# A helical minibinder for a Marinobacter DUF2267 protein

The starting design is a 69-residue minibinder that lays two helices against a DUF2267 domain-containing protein from Marinobacter. All structures here, and all judgments of whether a substitution helps, hurts or preserves binding, are computed rather than measured.

Target sequence: MQSSINIVDHNIKTINTWLNDISNELDGIGEEEAWARLKAVLQTLRDRITVTEAADFAAQLPIIVRGLYFEGWHPAETPHKWRDRADYMDAFNHKLEGEANGEETLKAVLRVLDRHLDSNELIQIKEMHPKELWDLWPQ

Starting binder sequence: SEENLKSLITLIILILIVFAIIRSEFEKAIKKSKSEEGKEKLRRQMATVLKKYMKRAIKELEELIKKMQ

Folding the sequences together gives this model.
Amino acid sequence: MQSSINIVDHNIKTINTWLNDISNELDGIGEEEAWARLKAVLQTLRDRITVTEAADFAAQLPIIVRGLYFEGWHPAETPHKWRDRADYMDAFNHKLEGEANGEETLKAVLRVLDRHLDSNELIQIKEMHPKELWDLWPQ
Amino acid sequence: SEENLKSLITLIILILIVFAIIRSEFEKAIKKSKSEEGKEKLRRQMATVLKKYMKRAIKELEELIKKMQ
Repeated sequence: MQSSINIVDHNIKTINTWLNDISNELDGIGEEEAWARLKAVLQTLRDRITVTEAADFAAQLPIIVRGLYFEGWHPAETPHKWRDRADYMDAFNHKLEGEANGEETLKAVLRVLDRHLDSNELIQIKEMHPKELWDLWPQ
Repeated sequence: SEENLKSLITLIILILIVFAIIRSEFEKAIKKSKSEEGKEKLRRQMATVLKKYMKRAIKELEELIKKMQ
């Protein structure tokens, strides 16, 4: 029985699961706030890696999230070689606009991504970052 | 079935929207580039990214069509 043929419903259910998980990790934040945090994390990962690596990672995302991932991308300026943790966190915090604890948010979203993405793919993205950042990823 | 056709059309539309987003971001970057060498590098990168994107998009369409069987 192929009750999951509706591609829109499947994508929406997947996205809602991710957003609910993010909300639970971050003190029950609302759905729009969870979206913004998912966006900020994905776009920070996108900007740290080469355009080819970004395209490979995007293939792991649901089609609707893939659009979010590529929006506002500046391929001529990537990879953005943030040299240390402080630079990386400044770039991420700049995308967050306001009320979030940046490091806590980044770790929470990465935990949620780790639950839902192919583990090998998320590990590959981690390994494209300097080792001093690796503790941001779940173990 | 009608639901299957609707899903296929919707996936194609989403694929085209994301394709347009990627292309738009690269076209903006190409316009900003100060040299013909830089523009050509960006065009090659765009082709590579869109090729990888389309490879995944075609696989998604094939998977959906397979589920319709």

The binder's first helix runs from the target's Ile5 and Ile7, across Ile63, Gly67 and Phe70, to Trp73 and Pro75, presenting mostly nonpolar side chains. Its second helix returns past the target's Ala76 and along the helical stretch from Val51 to Ala59. On this side, binder Lys52 forms a salt bridge with target Asp56, and binder Glu60 forms another with target Arg66.

Each round makes one substitution in the parent sequence, meaning the best design up to that point.

## Round 1: S7L

Per the model, S7L probably impairs recognition of the target. Ser7, in the binder's first helix, hydrogen-bonds to the backbone of target Ile5 and Ile7 and rests against Ile7. Leucine has no hydroxyl for those bonds and finds no lasting contact of its own. Binder Leu11, Val49 and Lys52 also lose touch with target Ile7, Val51 and Thr52, respectively. The exposed backbone here seems to call for a small polar partner, despite the isoleucines. Ser7 stays.

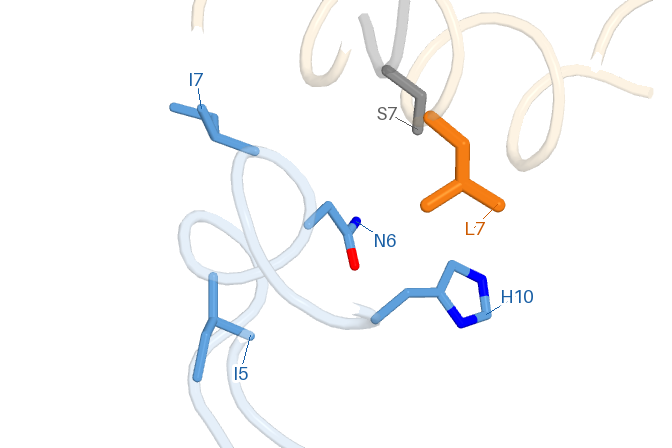
S7L near target Ile5, Asn6, Ile7 and His10, with the old side chain in gray, the new one in orange and target residues in blue. In every panel, a dashed line is a polar contact in that particular model; the text follows the consensus of the predictions, so the two can differ.

## Round 2: K52S

If K52S is engineered into this binder, the target is predicted to find it a far looser partner. Lys52 extends from the second helix along target Thr52, Ala55 and Asp56, pairing its charge with the aspartate. Serine only grazes Ala55 and Asp56, and contacts elsewhere with target Val51, Ile64 and Gly67 disappear. The short side chain probably leaves this patch uncovered, although this round alone cannot separate lost bulk from lost charge. The parent sequence keeps Lys52.

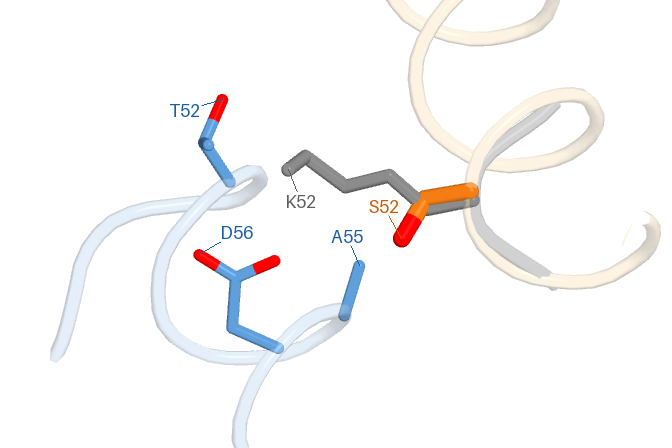
K52S beside target Thr52, Ala55 and Asp56.

## Round 3: L14F

Consider L14F, which is expected to worsen binding greatly. Leu14, in the first helix, lies against target Ile63 and Ile64. Phenylalanine keeps both and reaches Gly67, while new contacts appear elsewhere, including a hydrogen bond from binder Glu25 to target His74. However, binder Ser7 loses its hydrogen bonds to the target backbone, and binder Thr10 parts from target Ile7. The larger ring plausibly shifts the helix and unseats its beginning, at a cost the added contacts do not repay. Leu14 is retained.

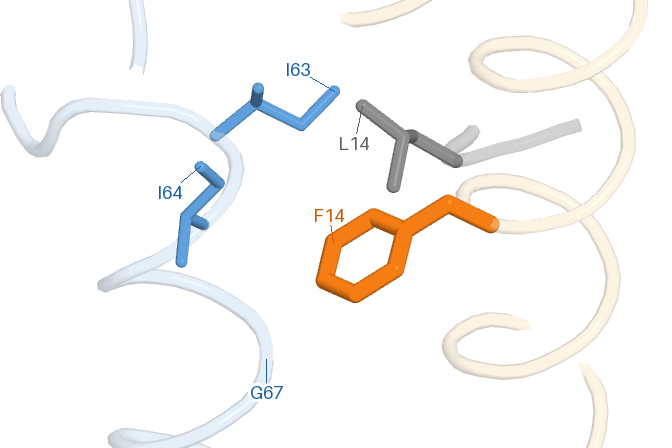
L14F with target Ile63, Ile64 and Gly67.

## Round 4: K67I

Predicted binding to the target after K67I is about the same. Lys67, near the end of the second helix, only brushes Ile5 in a target loop. Isoleucine settles against it more fully, while binder Ile21 loses contact with target Gly67. Extra nonpolar contact at this edge appears to be worth little, and the substitution is not adopted.

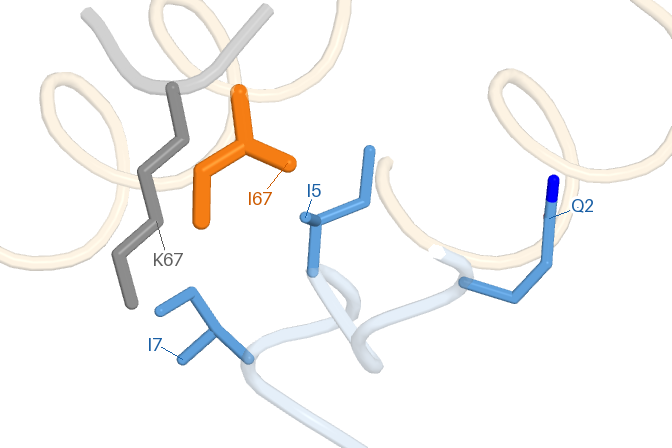
K67I near target Gln2, Ile5 and Ile7.

## Round 5: Y53I

Per the model, Y53I probably enhances recognition of the target. Tyr53, in the second helix, leans on target Ile63 and Arg66. Isoleucine keeps Arg66 and exchanges Ile63 for Ala59 and Phe70. The first helix adjusts too: binder Ile15 meets target Ile63, and binder Val18 moves from that residue to Arg66, while binder Leu11 and Leu14 release target Ile7 and Ile64, respectively.

A compact, branched side chain may fit between the target's alanine, phenylalanine and arginine better than a long phenolic one, letting both helices seat more comfortably. Y53I enters the parent sequence.

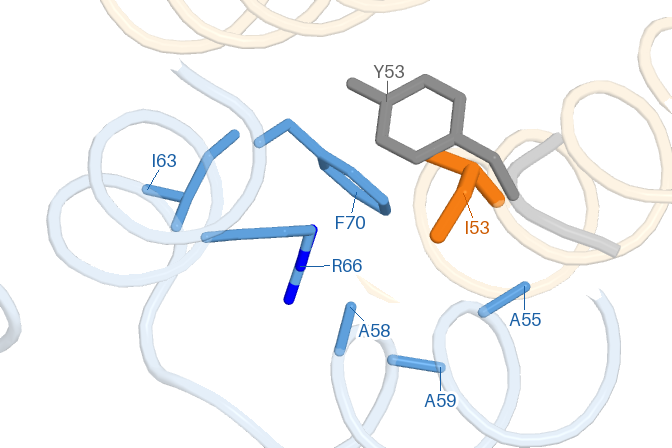
Y53I among target Ala55, Ala58, Ala59, Ile63, Arg66 and Phe70.

## Round 6: E25A

With E25A engineered into this binder, the target is expected to find it a tighter partner. Glu25, in the first helix, hydrogen-bonds to the backbone of target Gly72 and lies against Gly72 and Trp73. Alanine gives up that bond and nestles against Trp73 and Pro75. A likely explanation is that partly shielding a carboxylate from water costs more than the hydrogen bond returns, whereas a methyl group suits these rings. E25A is carried forward alongside Y53I.

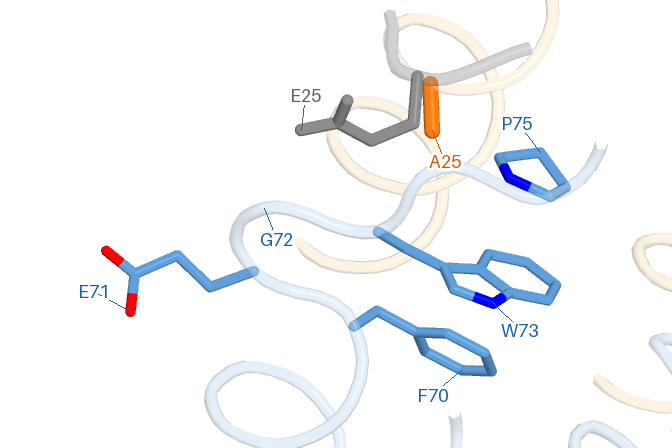
E25A with target Phe70, Glu71, Gly72, Trp73 and Pro75.

## Round 7: K52I

Consider K52I, which tends to leave modelled binding alone. In the current parent sequence, Lys52 contacts target Ala55 and Asp56 and forms its salt bridge. Isoleucine covers the same residues with no charge at all. Set beside the large loss with serine, seen in an earlier parent sequence, this suggests that covering the patch matters more than pairing charges. With no clear gain, Lys52 remains.

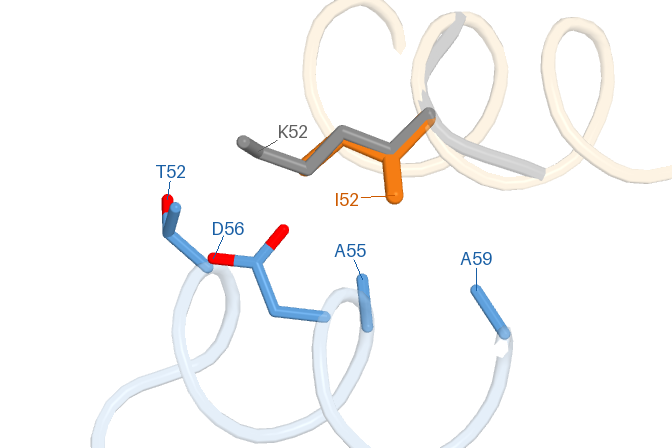
K52I beside target Thr52, Ala55, Asp56 and Ala59.

## Round 8: E36K

Binding to the target after E36K is computed to be essentially unchanged. Position 36 lies early in the second helix, where neither glutamate nor lysine holds a contact with the target. The charge reversal is presumably too remote to matter, and the parent sequence keeps Glu36.

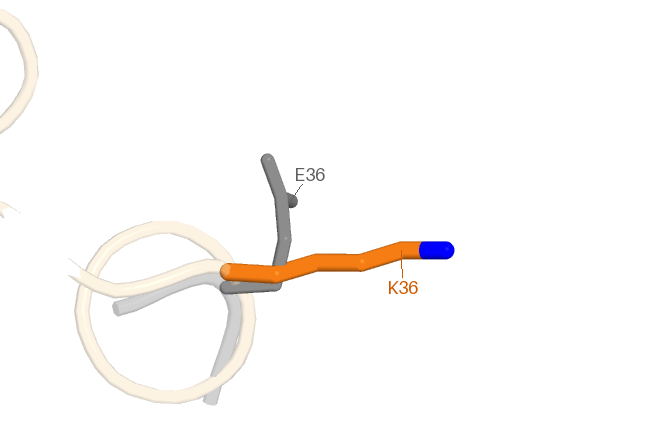
E36K, with no target residue close enough to be drawn.

## Round 9: F26L

According to the model, F26L probably weakens recognition of the target. Phe26, in the first helix, sits against target Trp73 and Pro75, and leucine reaches both as well. Elsewhere, binder Val49 loses target Trp73 and binder Ile53 loses target Arg66, while binder Ala29 and Thr48 pick up target Ala76 and Thr52, respectively. A flat aromatic face may match the tryptophan and proline more closely than leucine does, and may better support the neighboring helix. Phe26 stays.

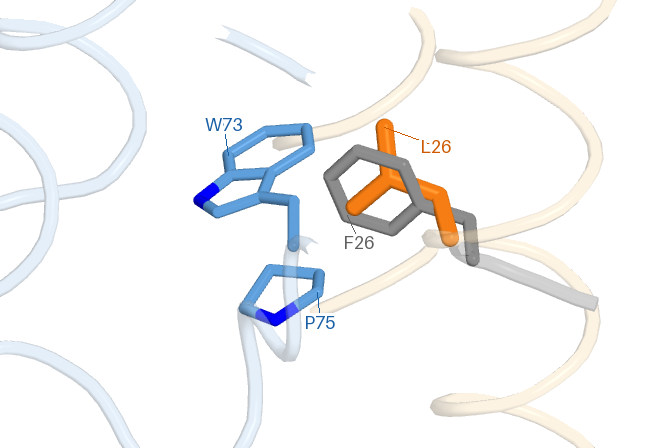
F26L against target Trp73 and Pro75.

## Round 10: M46E

If M46E is built into this binder, the target is predicted to hold it about as tightly as before. Met46 belongs to the second helix but has no persistent contact with the target, and neither does glutamate. That probably explains why a charge is tolerated so near interface positions. The substitution is not carried forward.

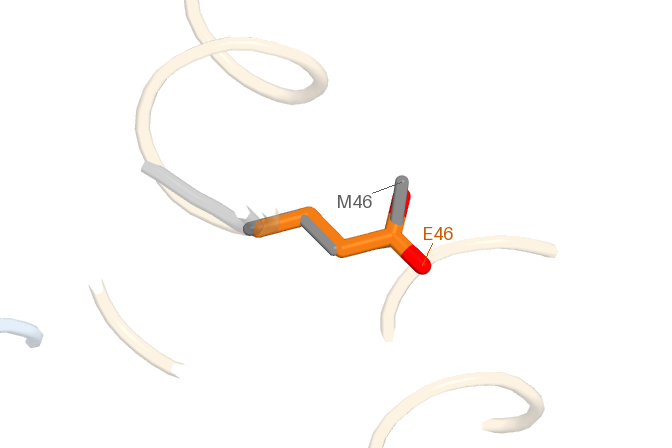
M46E, with no target residue near enough to appear.

## Round 11: F26Y

Consider F26Y, which is expected to leave binding much as it is. Tyrosine preserves the contacts of binder Phe26 with target Trp73 and Pro75, without the changes elsewhere that accompany leucine. This supports the inference that the aromatic ring is the useful feature, with the hydroxyl adding no evident benefit. The parent sequence retains Phe26.

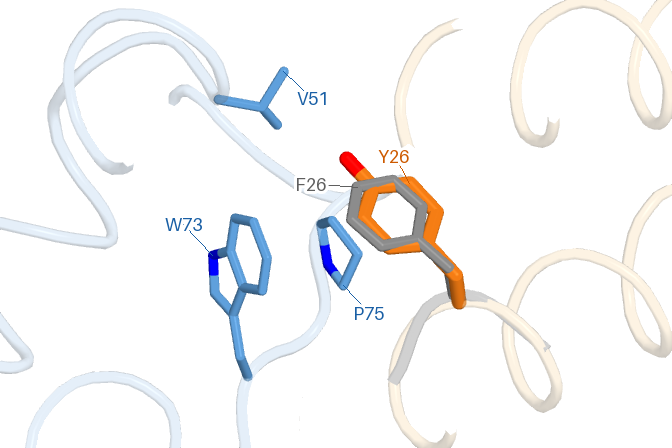
F26Y with target Val51, Trp73 and Pro75.

## Round 12: K52R

Modelled binding to the target after K52R is roughly unchanged. Like lysine, arginine lies along target Ala55 and Asp56 and forms the salt bridge. It also reaches target Thr52, while binder Ile53 loses target Arg66. Lysine, isoleucine and arginine all offer more side-chain bulk than serine, which seems the simplest account of this position. Lys52 is kept.

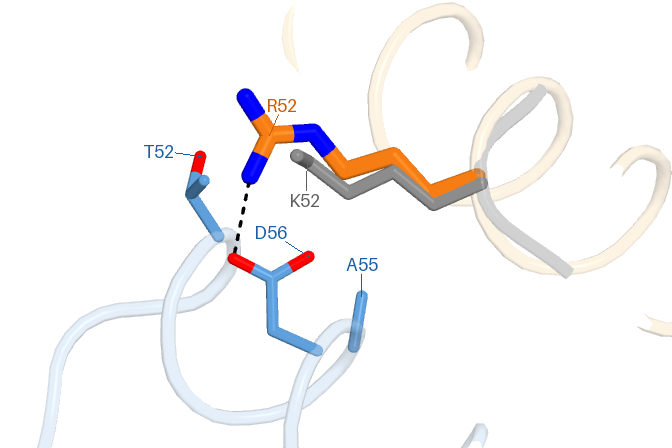
K52R beside target Thr52, Ala55 and Asp56.

## Round 13: K67R

Per the model, K67R probably leaves recognition of the target intact. Arginine, like the lysine it replaces, only skims target Ile5. Together with the isoleucine result, this suggests that the far end of the second helix contributes little. The parent sequence is unaltered.

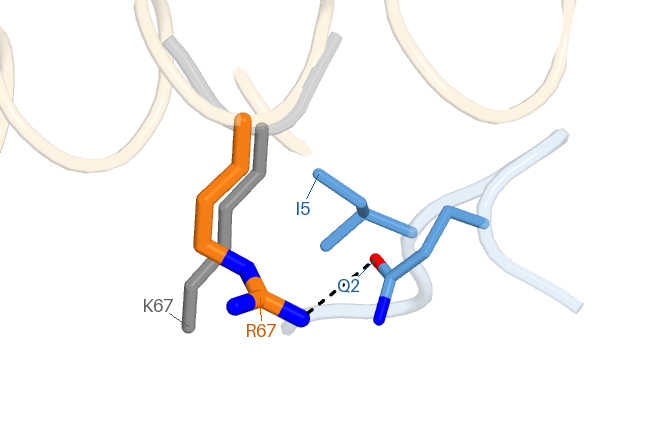
K67R near target Gln2 and Ile5.

## Round 14: N4H

If N4H is engineered into this binder, the target is expected to find it a comparable partner. Asn4, at the start of the first helix, makes only glancing contact with target Ile5. The histidine ring rests on it more fully, but as in round 4, added contact with this loop side chain seems to bring little. Asn4 remains.

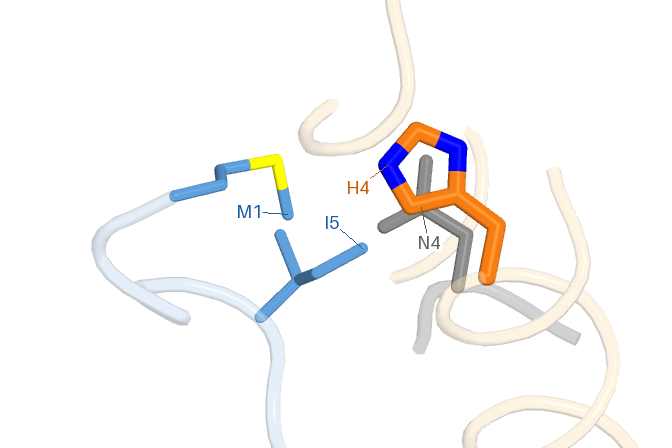
N4H near target Met1 and Ile5.

## Round 15: L42E

Consider L42E, which tends to leave predicted binding where it is. Leu42, in the second helix, rests against target Ala76, whereas glutamate scarcely meets it. The contact appears dispensable, perhaps because it lies at the rim, where a carboxylate can stay in water. Leu42 is retained.

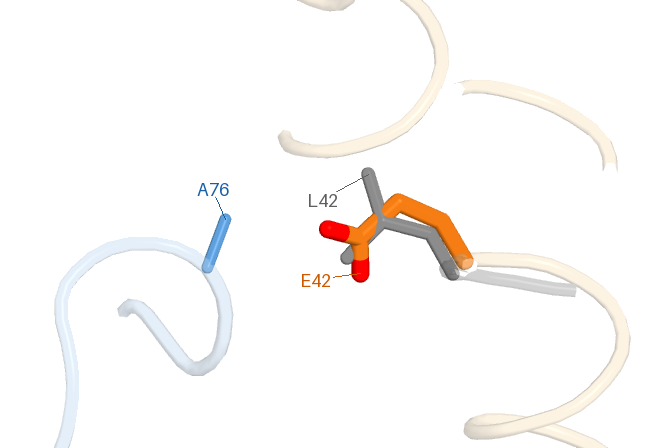
L42E beside target Ala76.

## Round 16: T10I

Binding to the target after T10I is predicted to be about the same. Thr10, in the first helix, contacts target Ile7 and Val8. Isoleucine does likewise, and binder Lys52 gains contact with target Thr52. Both side chains branch at the beta carbon, so similar shape may make them interchangeable here. Thr10 stays.

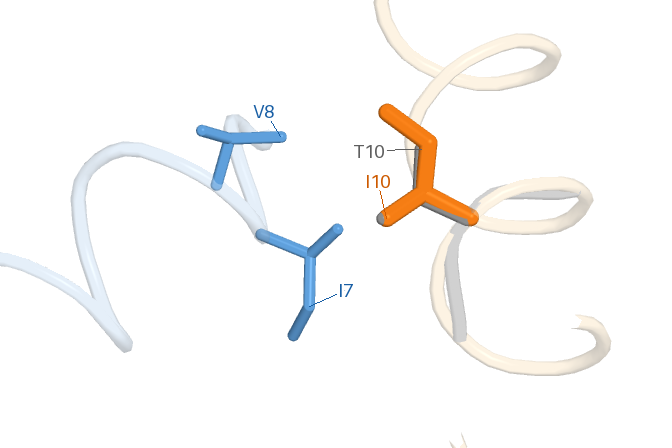
T10I against target Ile7 and Val8.

## The best design and what the target wants

The best design of the series carries Y53I and E25A. It is predicted to bind far better than the starting design, and its interface is modelled with confidence.

Final binder sequence: SEENLKSLITLIILILIVFAIIRSAFEKAIKKSKSEEGKEKLRRQMATVLKKIMKRAIKELEELIKKMQ

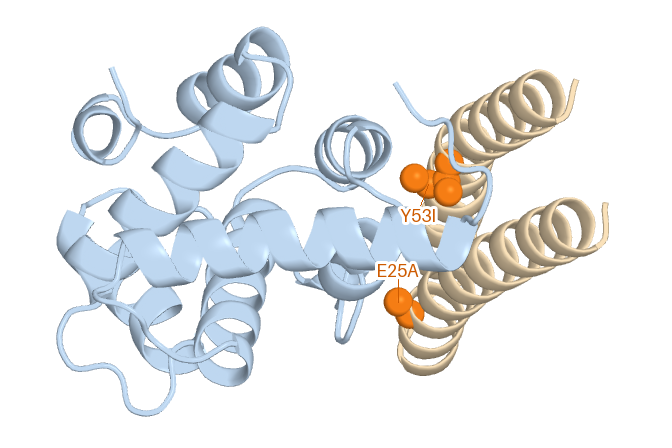
The whole final complex, with the target in pale blue, the binder in pale orange and the side chains changed by E25A and Y53I as orange spheres.

The predictions favor a largely nonpolar binder face with closely fitted side chains. Position 53 does better with compact isoleucine than with tyrosine, facing target Ala59, Arg66 and Phe70. Against target Trp73 and Pro75, the preference is for small, uncharged alanine at 25 and an aromatic ring at 26. Position 52 needs enough bulk to cover target Ala55 and Asp56, with lysine, arginine and isoleucine serving about equally. In the first helix, Ser7 supplies hydrogen bonds to the target backbone, and Leu14 offers a suitable size beside target Ile63.

Binder Val18, Ile21 and Ile22 around target Phe70, along with binder Ile15, Gln45, Val49, Arg56 and Glu60, complete the core of the modelled interface, but their preferences are untested. Positions 4, 10, 36, 42, 46 and 67 tolerate the substitutions tried without clear benefit.

The predictions argue against leucine at 7 or 26 and glutamate at 25, and most strongly against enlarging Leu14 to phenylalanine or shortening Lys52 to serine.